# Designing a nanobody against a phage tail assembly chaperone-like protein

The target was a phage tail assembly chaperone-like domain-containing protein from Alteromonadales.

Target sequence: MENELFTQKQWNEIRDIRNRLLVETDWTQVSDSPLSESKRAEFNDYRTQLRNLPNQSESPDQVVWPAKPEL

Starting nanobody, numbered sequentially along the chain: DVQLVESGGGLVHPGGSLRLSCAASGRTSSIETMGWFRQAPGKDREFVAAILLSIDITYYADSVQGRFTISRDNDKNSVYLQMNSLKPEDTAVYYCAALSKSNLSRRPERYAYWGRGTQVTVSS

The two are predicted to dock like this:
Amino acid sequence: MENELFTQKQWNEIRDIRNRLLVETDWTQVSDSPLSESKRAEFNDYRTQLRNLPNQSESPDQVVWPAKPEL
Amino acid sequence: DVQLVESGGGLVHPGGSLRLSCAASGRTSSIETMGWFRQAPGKDREFVAAILLSIDITYYADSVQGRFTISRDNDKNSVYLQMNSLKPEDTAVYYCAALSKSNLSRRPERYAYWGRGTQVTVSS
């Protein structure tokens, strides 16, 4: 159906944005990151929430994006 | 409550540019998403562009991708829509809209706050 194709396109957009946000925060998880253990854990939780976004909601327009931790 | 006020509309020739502004006032700290919709005579209100303020992500309708740019000031109280390479099909009333959730919504019924709109006319 036309609605199913449109919904799949929106899920692809979500996955693309999620992947970009994950790449932008990869540096927080490397072994020589300058972050404290506490701040590293905050980014790890943020990244976990990002990875789970496709399972958060039945509809792509109802997905709520987590706030990025402050440095 | 939140009030949204649009400005910057007007008449422009095809190929021209306009910059729309939307100023938010009131309880602006609750706003997580701001965006633009438009409505041409006899048509449904359609999504144009939005920005997710908490993660600074922008997204656009296919019909405006590459021609329009949404941005915000650092104070988070204003958003802008730079419209380049304007076409007669872009003629519409442009509405600023906002909601308190950070989501990718193209549906107008998801937005809680609306401005009164500003007319954009692209005509030779």

All structures and mutation effects described here were inferred from computed predictions, not from measurements.

## 1. Ile57Val and Ser105Pro

The variant carrying Ile57Val and Ser105Pro was expected to be a weaker binder than the starting design, which served as the first reference. In CDR2, Ile57 had rested against the target's Ile17 and Leu21, while Ser105 in CDR3 only grazed the target's Asp61. The variant could not be placed reliably, so its contacts were unknown. Either the shorter valine or the rigid proline could have been responsible.

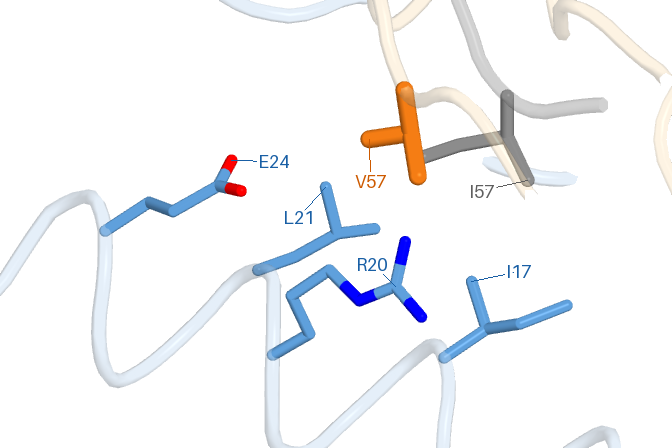
Ile57Val near target Ile17, Arg20, Leu21 and Glu24, with the old side chain gray, the new one orange and target residues blue. The close-ups each come from a single predicted structure, whose polar contacts are dashed; the text counts only contacts that most of the models share.

## 2. Asn103Ala

Asn103Ala left computed binding about the same. This CDR3 asparagine had formed a hydrogen bond to the backbone of target Asp61, whereas alanine merely brushed target Val63 and Trp65. The binder's Ser54 also lost contact with target Ala67. The asparagine's hydrogen bond therefore appeared dispensable.

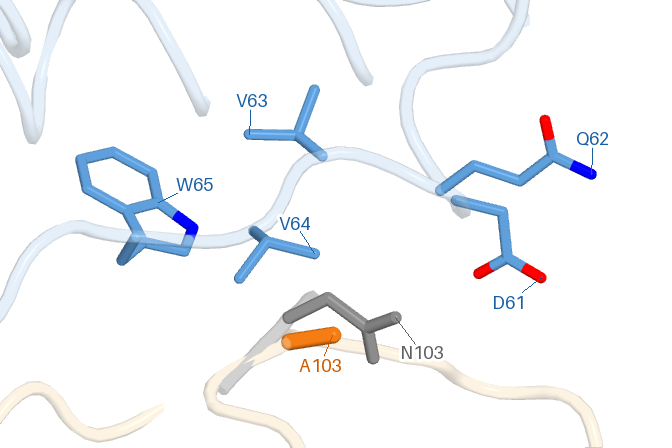
Asn103Ala beside target residues Asp61 to Trp65.

## 3. Ser102Gly

With Ser102Gly in CDR3, the nanobody performed much like the reference in silico. Serine had lain against target Trp65 and shared a backbone-to-backbone hydrogen bond with it, but glycine held no lasting contact. The binder's Ile55 and Leu104 also left Trp65, and Ser54 left target Ala67.

Meanwhile, binder Ile57 reached Trp65, Tyr59 met target Ile17, and Asp62 came near the like-charged target Glu13. The new nonpolar contacts may have offset the losses, but the starting design was kept.

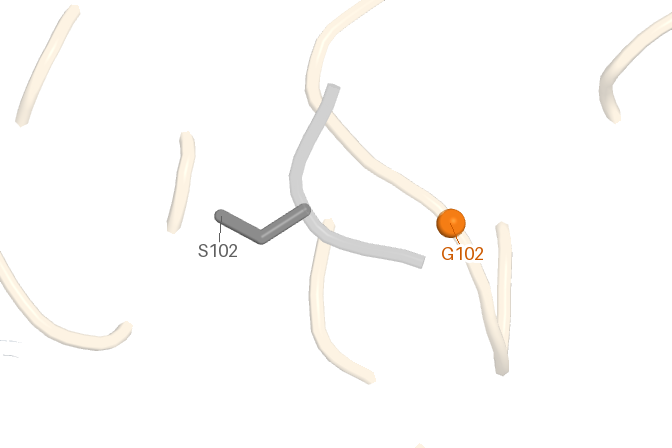
Ser102Gly, with the old binder laid onto the new pose and no target residue close enough to be drawn.

## 4. Tyr59Phe and Ser102Ala

Together, Tyr59Phe and Ser102Ala were predicted to strengthen binding. In CDR2, Tyr59 had made no persistent contact, and phenylalanine only skimmed target Glu13. Ala102 retained the backbone hydrogen bond to target Trp65, though not serine's packing against it.

Each mutation removed a hydroxyl group, which can be costly to bury without a partner, but the contacts neither explained the gain nor singled out its source. This variant became the reference.

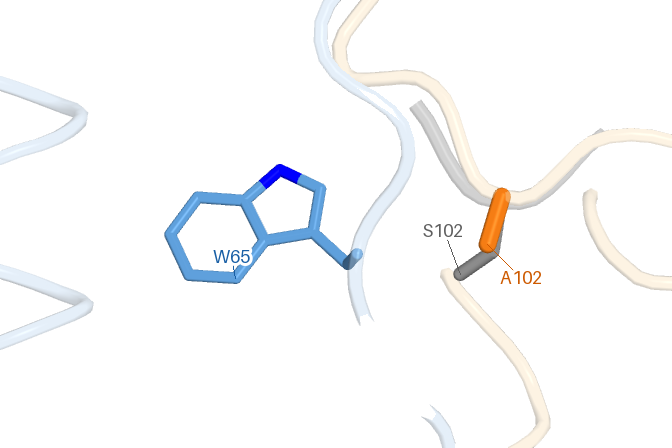
Ser102Ala next to target Trp65.

## 5. Ser54Asn, Ser105Gly and Arg110Leu

Computed binding went down when Ser54Asn, Ser105Gly and Arg110Leu were combined. In the reference, Ser54 in CDR2 touched target Ala67 and Ser105 leaned on target Asp61. Arg110 in CDR3 formed a salt bridge with Asp61 and lay against target Gln62.

No dependable arrangement emerged for the variant. Leucine cannot form a salt bridge and glycine tends to loosen a loop, but the loss could not be assigned to any one mutation.

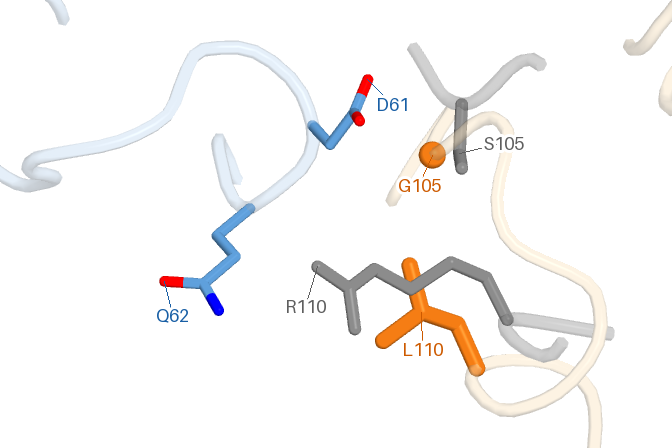
Arg110Leu and Ser105Gly near target Asp61 and Gln62.

## 6. Lys101His, Leu104Tyr and Arg110Ser

The CDR3 mutations Lys101His, Leu104Tyr and Arg110Ser produced a variant that was far inferior by the score. Lys101 had only grazed target Val64, Leu104 had sat against target Ile17 and Trp65, and Arg110 had paired with target Asp61. The variant's position on the target was uncertain. A large, polar-tipped tyrosine may have suited leucine's nonpolar site poorly, although that mutation was not tested alone.

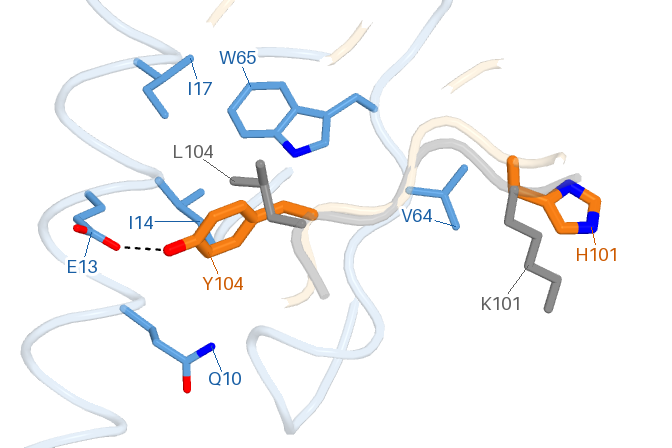
Leu104Tyr and Lys101His with target Gln10, Glu13, Ile14, Ile17, Val64 and Trp65.

## 7. Leu52Ser

Leu52Ser was predicted to weaken binding greatly. In CDR2, Leu52 had pressed against target Trp65, and with serine the complex could no longer be modelled with confidence. A small polar side chain offers little cover for tryptophan's broad ring system. Since nothing else was mutated, the result suggested that nonpolar bulk here helped anchor the interface.

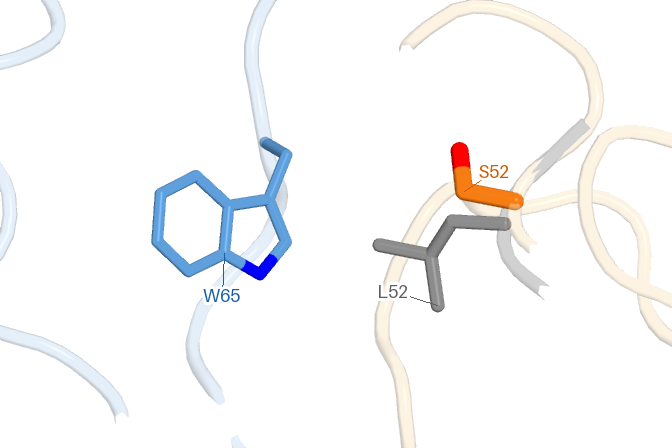
Leu52Ser beside target Trp65.

## 8. Arg110Ser

On its own, Arg110Ser made little difference to computed binding, and it was not adopted. Serine gave up both the salt bridge to target Asp61 and the contact with target Gln62, while the binder's Asn103 gained a hydrogen bond to the Asp61 backbone.

The binder's Arg107 also paired with Asp61, which may have made Arg110 expendable. The large loss in variant 6 therefore probably involved Lys101His, Leu104Tyr or the combination.

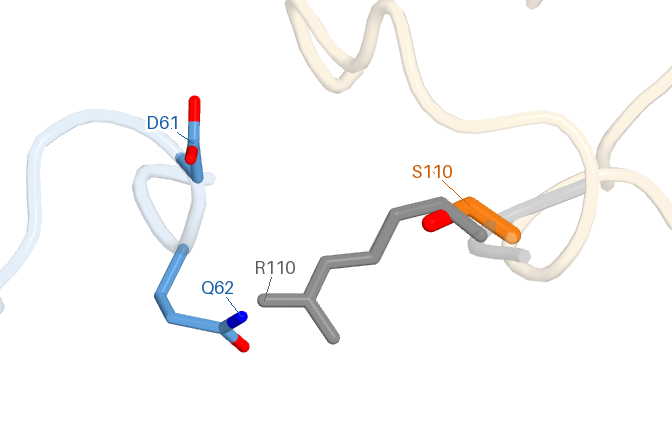
Arg110Ser near target Asp61 and Gln62.

## 9. Asn103Thr

The Asn103Thr variant outperformed the reference by a wide margin in silico. Asparagine, which in this reference bonded to the backbone of target Val63, gave way to a threonine nestled against target Val64. The binder's neighbouring Leu104 gained contact with target Glu13.

Threonine is branched close to the backbone and carries a methyl group, so it may have both steadied CDR3 and matched the nonpolar valine. That would also fit the lack of gain from the smaller alanine. This variant became the reference.

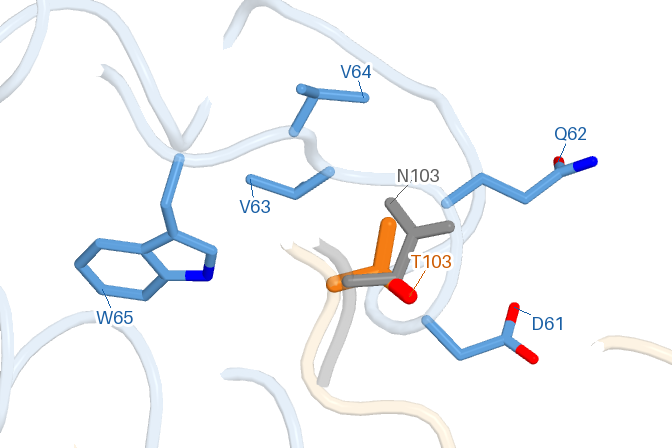
Asn103Thr alongside target residues Asp61 to Trp65.

## 10. Ser54Thr

Ser54Thr was about level with the reference by the score. Serine and threonine alike made only glancing contact with target Ala67, so the added methyl group seemed to find little to do. The reference stayed as it was.

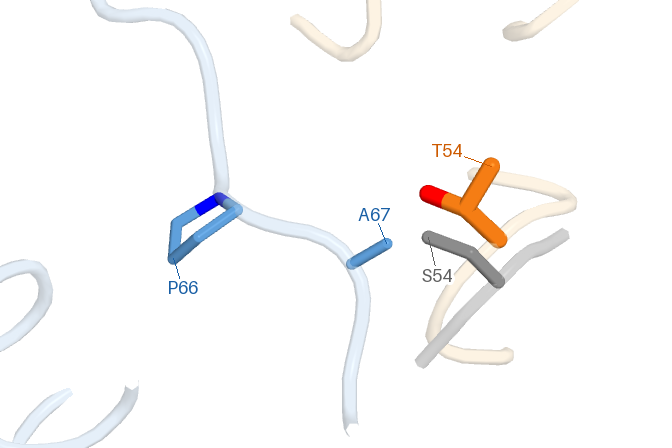
Ser54Thr near target Pro66 and Ala67.

## 11. Glu32Lys, Ser54Thr and Leu99Lys

Combining Glu32Lys, Ser54Thr and Leu99Lys gave a variant expected to be a stronger binder. Thr54 now settled against target Ala67 and formed a backbone-to-backbone hydrogen bond with target Lys68. The binder's Ile57 gained target Trp65, while Leu104 lost target Ile17.

Neither position 32 in CDR1 nor position 99 in CDR3 held a lasting target contact before or after. Because Ser54Thr alone had been neutral, one or both lysines probably contributed indirectly, perhaps by reshaping the loops or adding positive charge opposite an acidic target. All three mutations were carried forward in the new reference.

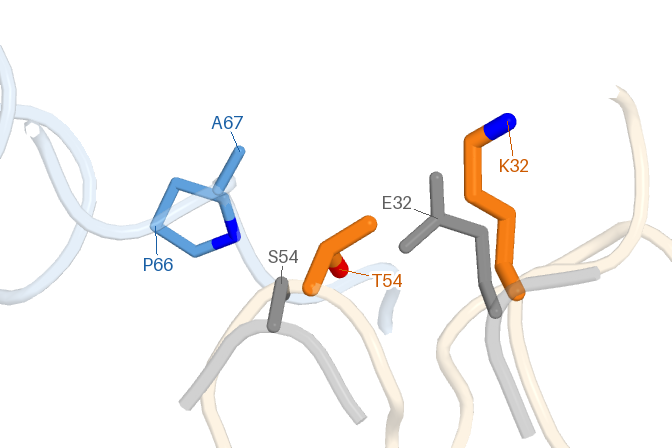
Ser54Thr and Glu32Lys, shown with target Pro66 and Ala67.

## 12. Thr54Ala and Ala102Leu

Computed binding fell sharply with Thr54Ala and Ala102Leu. Ala54 still touched target Ala67 but lacked the backbone bond to target Lys68. Leu102 kept its backbone bond to target Trp65 and added side-chain contact with it.

Elsewhere, binder Leu104 regained target Ile17, but Ile55, Ile57 and Thr103 lost the target's Leu21, Trp65 and Gln62, respectively. The larger residue at 102 may have displaced its neighbours, though its effect could not be separated from that of Thr54Ala.

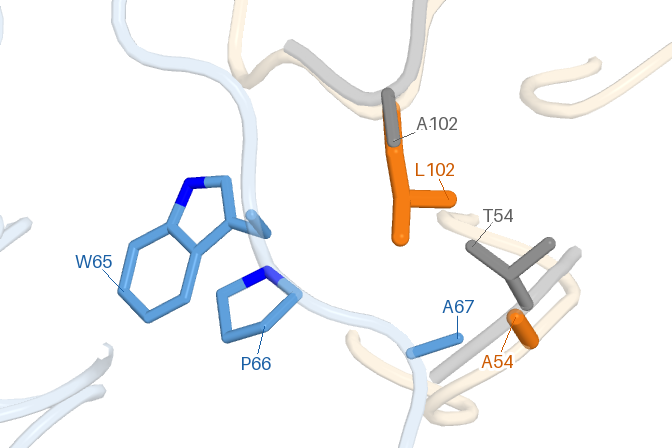
Ala102Leu and Thr54Ala near target Trp65, Pro66 and Ala67.

## 13. Ile55Leu, Ile57Leu and Leu104Val

The variant with Ile55Leu, Ile57Leu and Leu104Val underperformed severely in silico. In CDR2, Ile55 had reached the target's Leu21, Tyr46 and Trp65, whereas leucine met Trp65 and Lys68. Leu57 kept target Ile17 and Trp65 but lost Leu21. The shorter Val104 left target Glu13 and Trp65 and only brushed Pro60 and Asp61.

Binder Phe59 gained contact with target Glu13 and Ile17, while Thr54 lost its hold on Ala67 and Lys68. All three replacements were nonpolar, which suggested that this surface was sensitive to side-chain shape and reach.

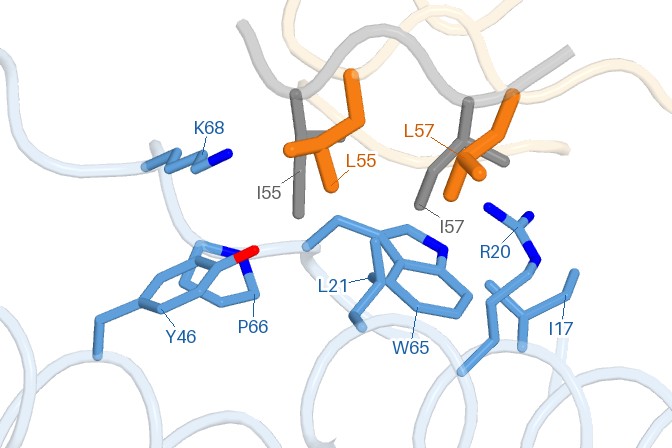
Ile55Leu and Ile57Leu among target Ile17, Arg20, Leu21, Tyr46, Trp65, Pro66 and Lys68.

## 14. Leu104Met

Leu104Met was predicted to leave binding essentially unchanged. Methionine preserved leucine's contacts with target Glu13 and Trp65 and also reached target Ile17. A flexible nonpolar chain of similar volume apparently served equally well, and leucine was retained.

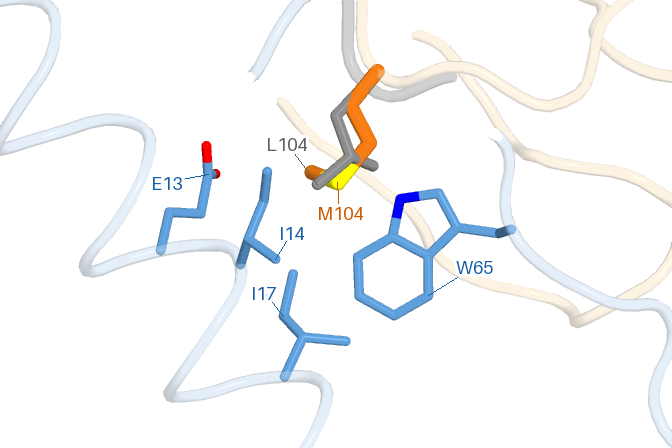
Leu104Met with target Glu13, Ile14, Ile17 and Trp65.

## 15. Ala102Ser and Thr103Asn

Ala102Ser and Thr103Asn, which restored two starting residues, were expected to make a much weaker binder. Ser102 kept the backbone bond to target Trp65. Asn103 traded threonine's packing against target Gln62 and Val64 for a hydrogen bond to the backbone of target Asp61. Binder Lys101 gained target Val64, and Leu104 lost target Glu13.

The result mirrored variant 9 and pointed to the loss of threonine, although Ala102Ser may have contributed.

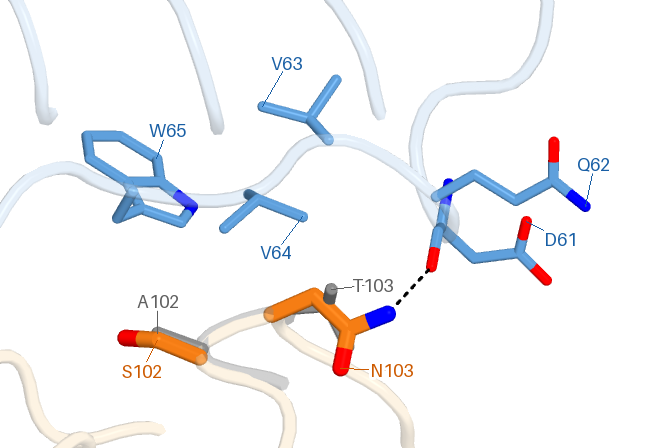
Thr103Asn and Ala102Ser beside target residues Asp61 to Trp65.

## 16. Thr103His and Arg107Asn

Pairing Thr103His with Arg107Asn lowered computed binding greatly. His103 maintained contact with target Gln62 and Val64 and added a hydrogen bond to the backbone of target Asp61. Asn107, in CDR3, lost arginine's salt bridge to Asp61 and found no stable partner.

The missing charge pair was a plausible cause, but histidine also lacks threonine's compact, branched shape, and the two effects could not be told apart.

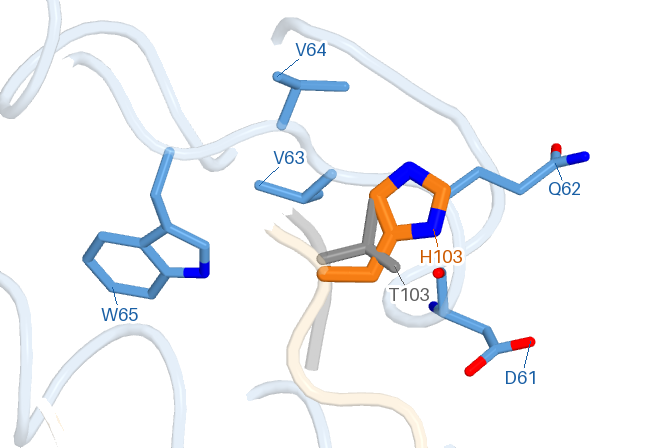
Thr103His next to target residues Asp61 to Trp65.

## 17. Ala102Phe

By the score, Ala102Phe was far inferior to the reference. Phenylalanine kept the backbone bond to target Trp65 and added contacts with Trp65 and Ala67. However, binder Thr54 lost both target Ala67 and its bond to Lys68, and Ile55 lost target Leu21.

The ring apparently gained its own contacts by crowding out CDR2. Together with variant 12, this suggested that position 102 needed to stay small.

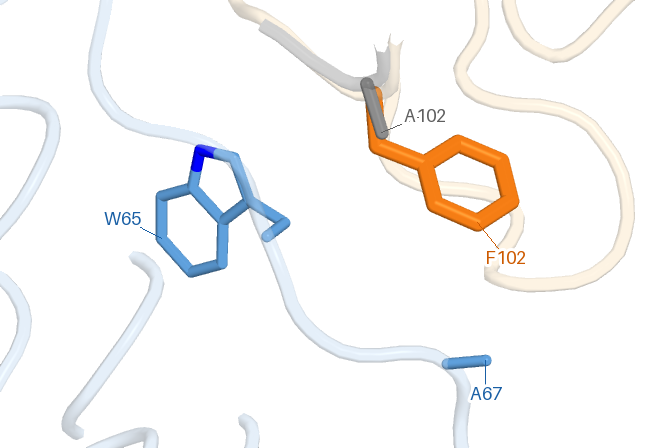
Ala102Phe near target Trp65 and Ala67.

## The final design and what the target favors

Variant 11 was the best design overall and was predicted to bind far more strongly than the starting nanobody, with a confidently modelled interface. It carried Glu32Lys, Ser54Thr, Tyr59Phe, Leu99Lys, Ser102Ala and Asn103Thr.

Final sequence: DVQLVESGGGLVHPGGSLRLSCAASGRTSSIKTMGWFRQAPGKDREFVAAILLTIDITFYADSVQGRFTISRDNDKNSVYLQMNSLKPEDTAVYYCAAKSKATLSRRPERYAYWGRGTQVTVSS

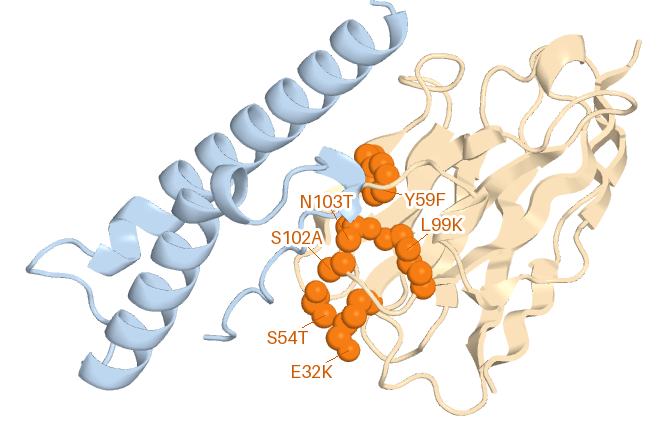
The whole final complex, with the target pale blue, the binder pale orange and side chains that differ from the start as orange spheres.

The predictions favored nonpolar cover for the target's loop residue Trp65 and the nearby helical residues Ile17, Leu21 and Tyr46. The binder's Leu52, Ile55 and Ile57 supplied it from CDR2, with leucine or methionine at 104 joining from CDR3.

Along the target's loop, compact side chains were favored. Binder Ala102 and Thr54 made backbone hydrogen bonds to target Trp65 and Lys68, while Thr103 fitted against Gln62 and Val64 and gave the clearest gain from a single mutation.

Complementary polar groups completed the modelled interface. Binder Asp62, in the framework, paired with target Lys9, and Arg106 with target Glu13. Target Asp61 was met by Ser105, Arg107 and Arg110, of which Arg110 could be replaced by serine at little predicted cost. Phe59, Lys32 and Lys99 arrived in favorable combinations, but their individual value remained unresolved.

The predictions argued most directly against a small polar residue at binder position 52, a bulky one at 102, and asparagine in place of Thr103. With less certainty, since these mutations came in groups, they also disfavored reshaping Ile55 or Ile57, putting valine or tyrosine at 104, and removing the charge of Arg107.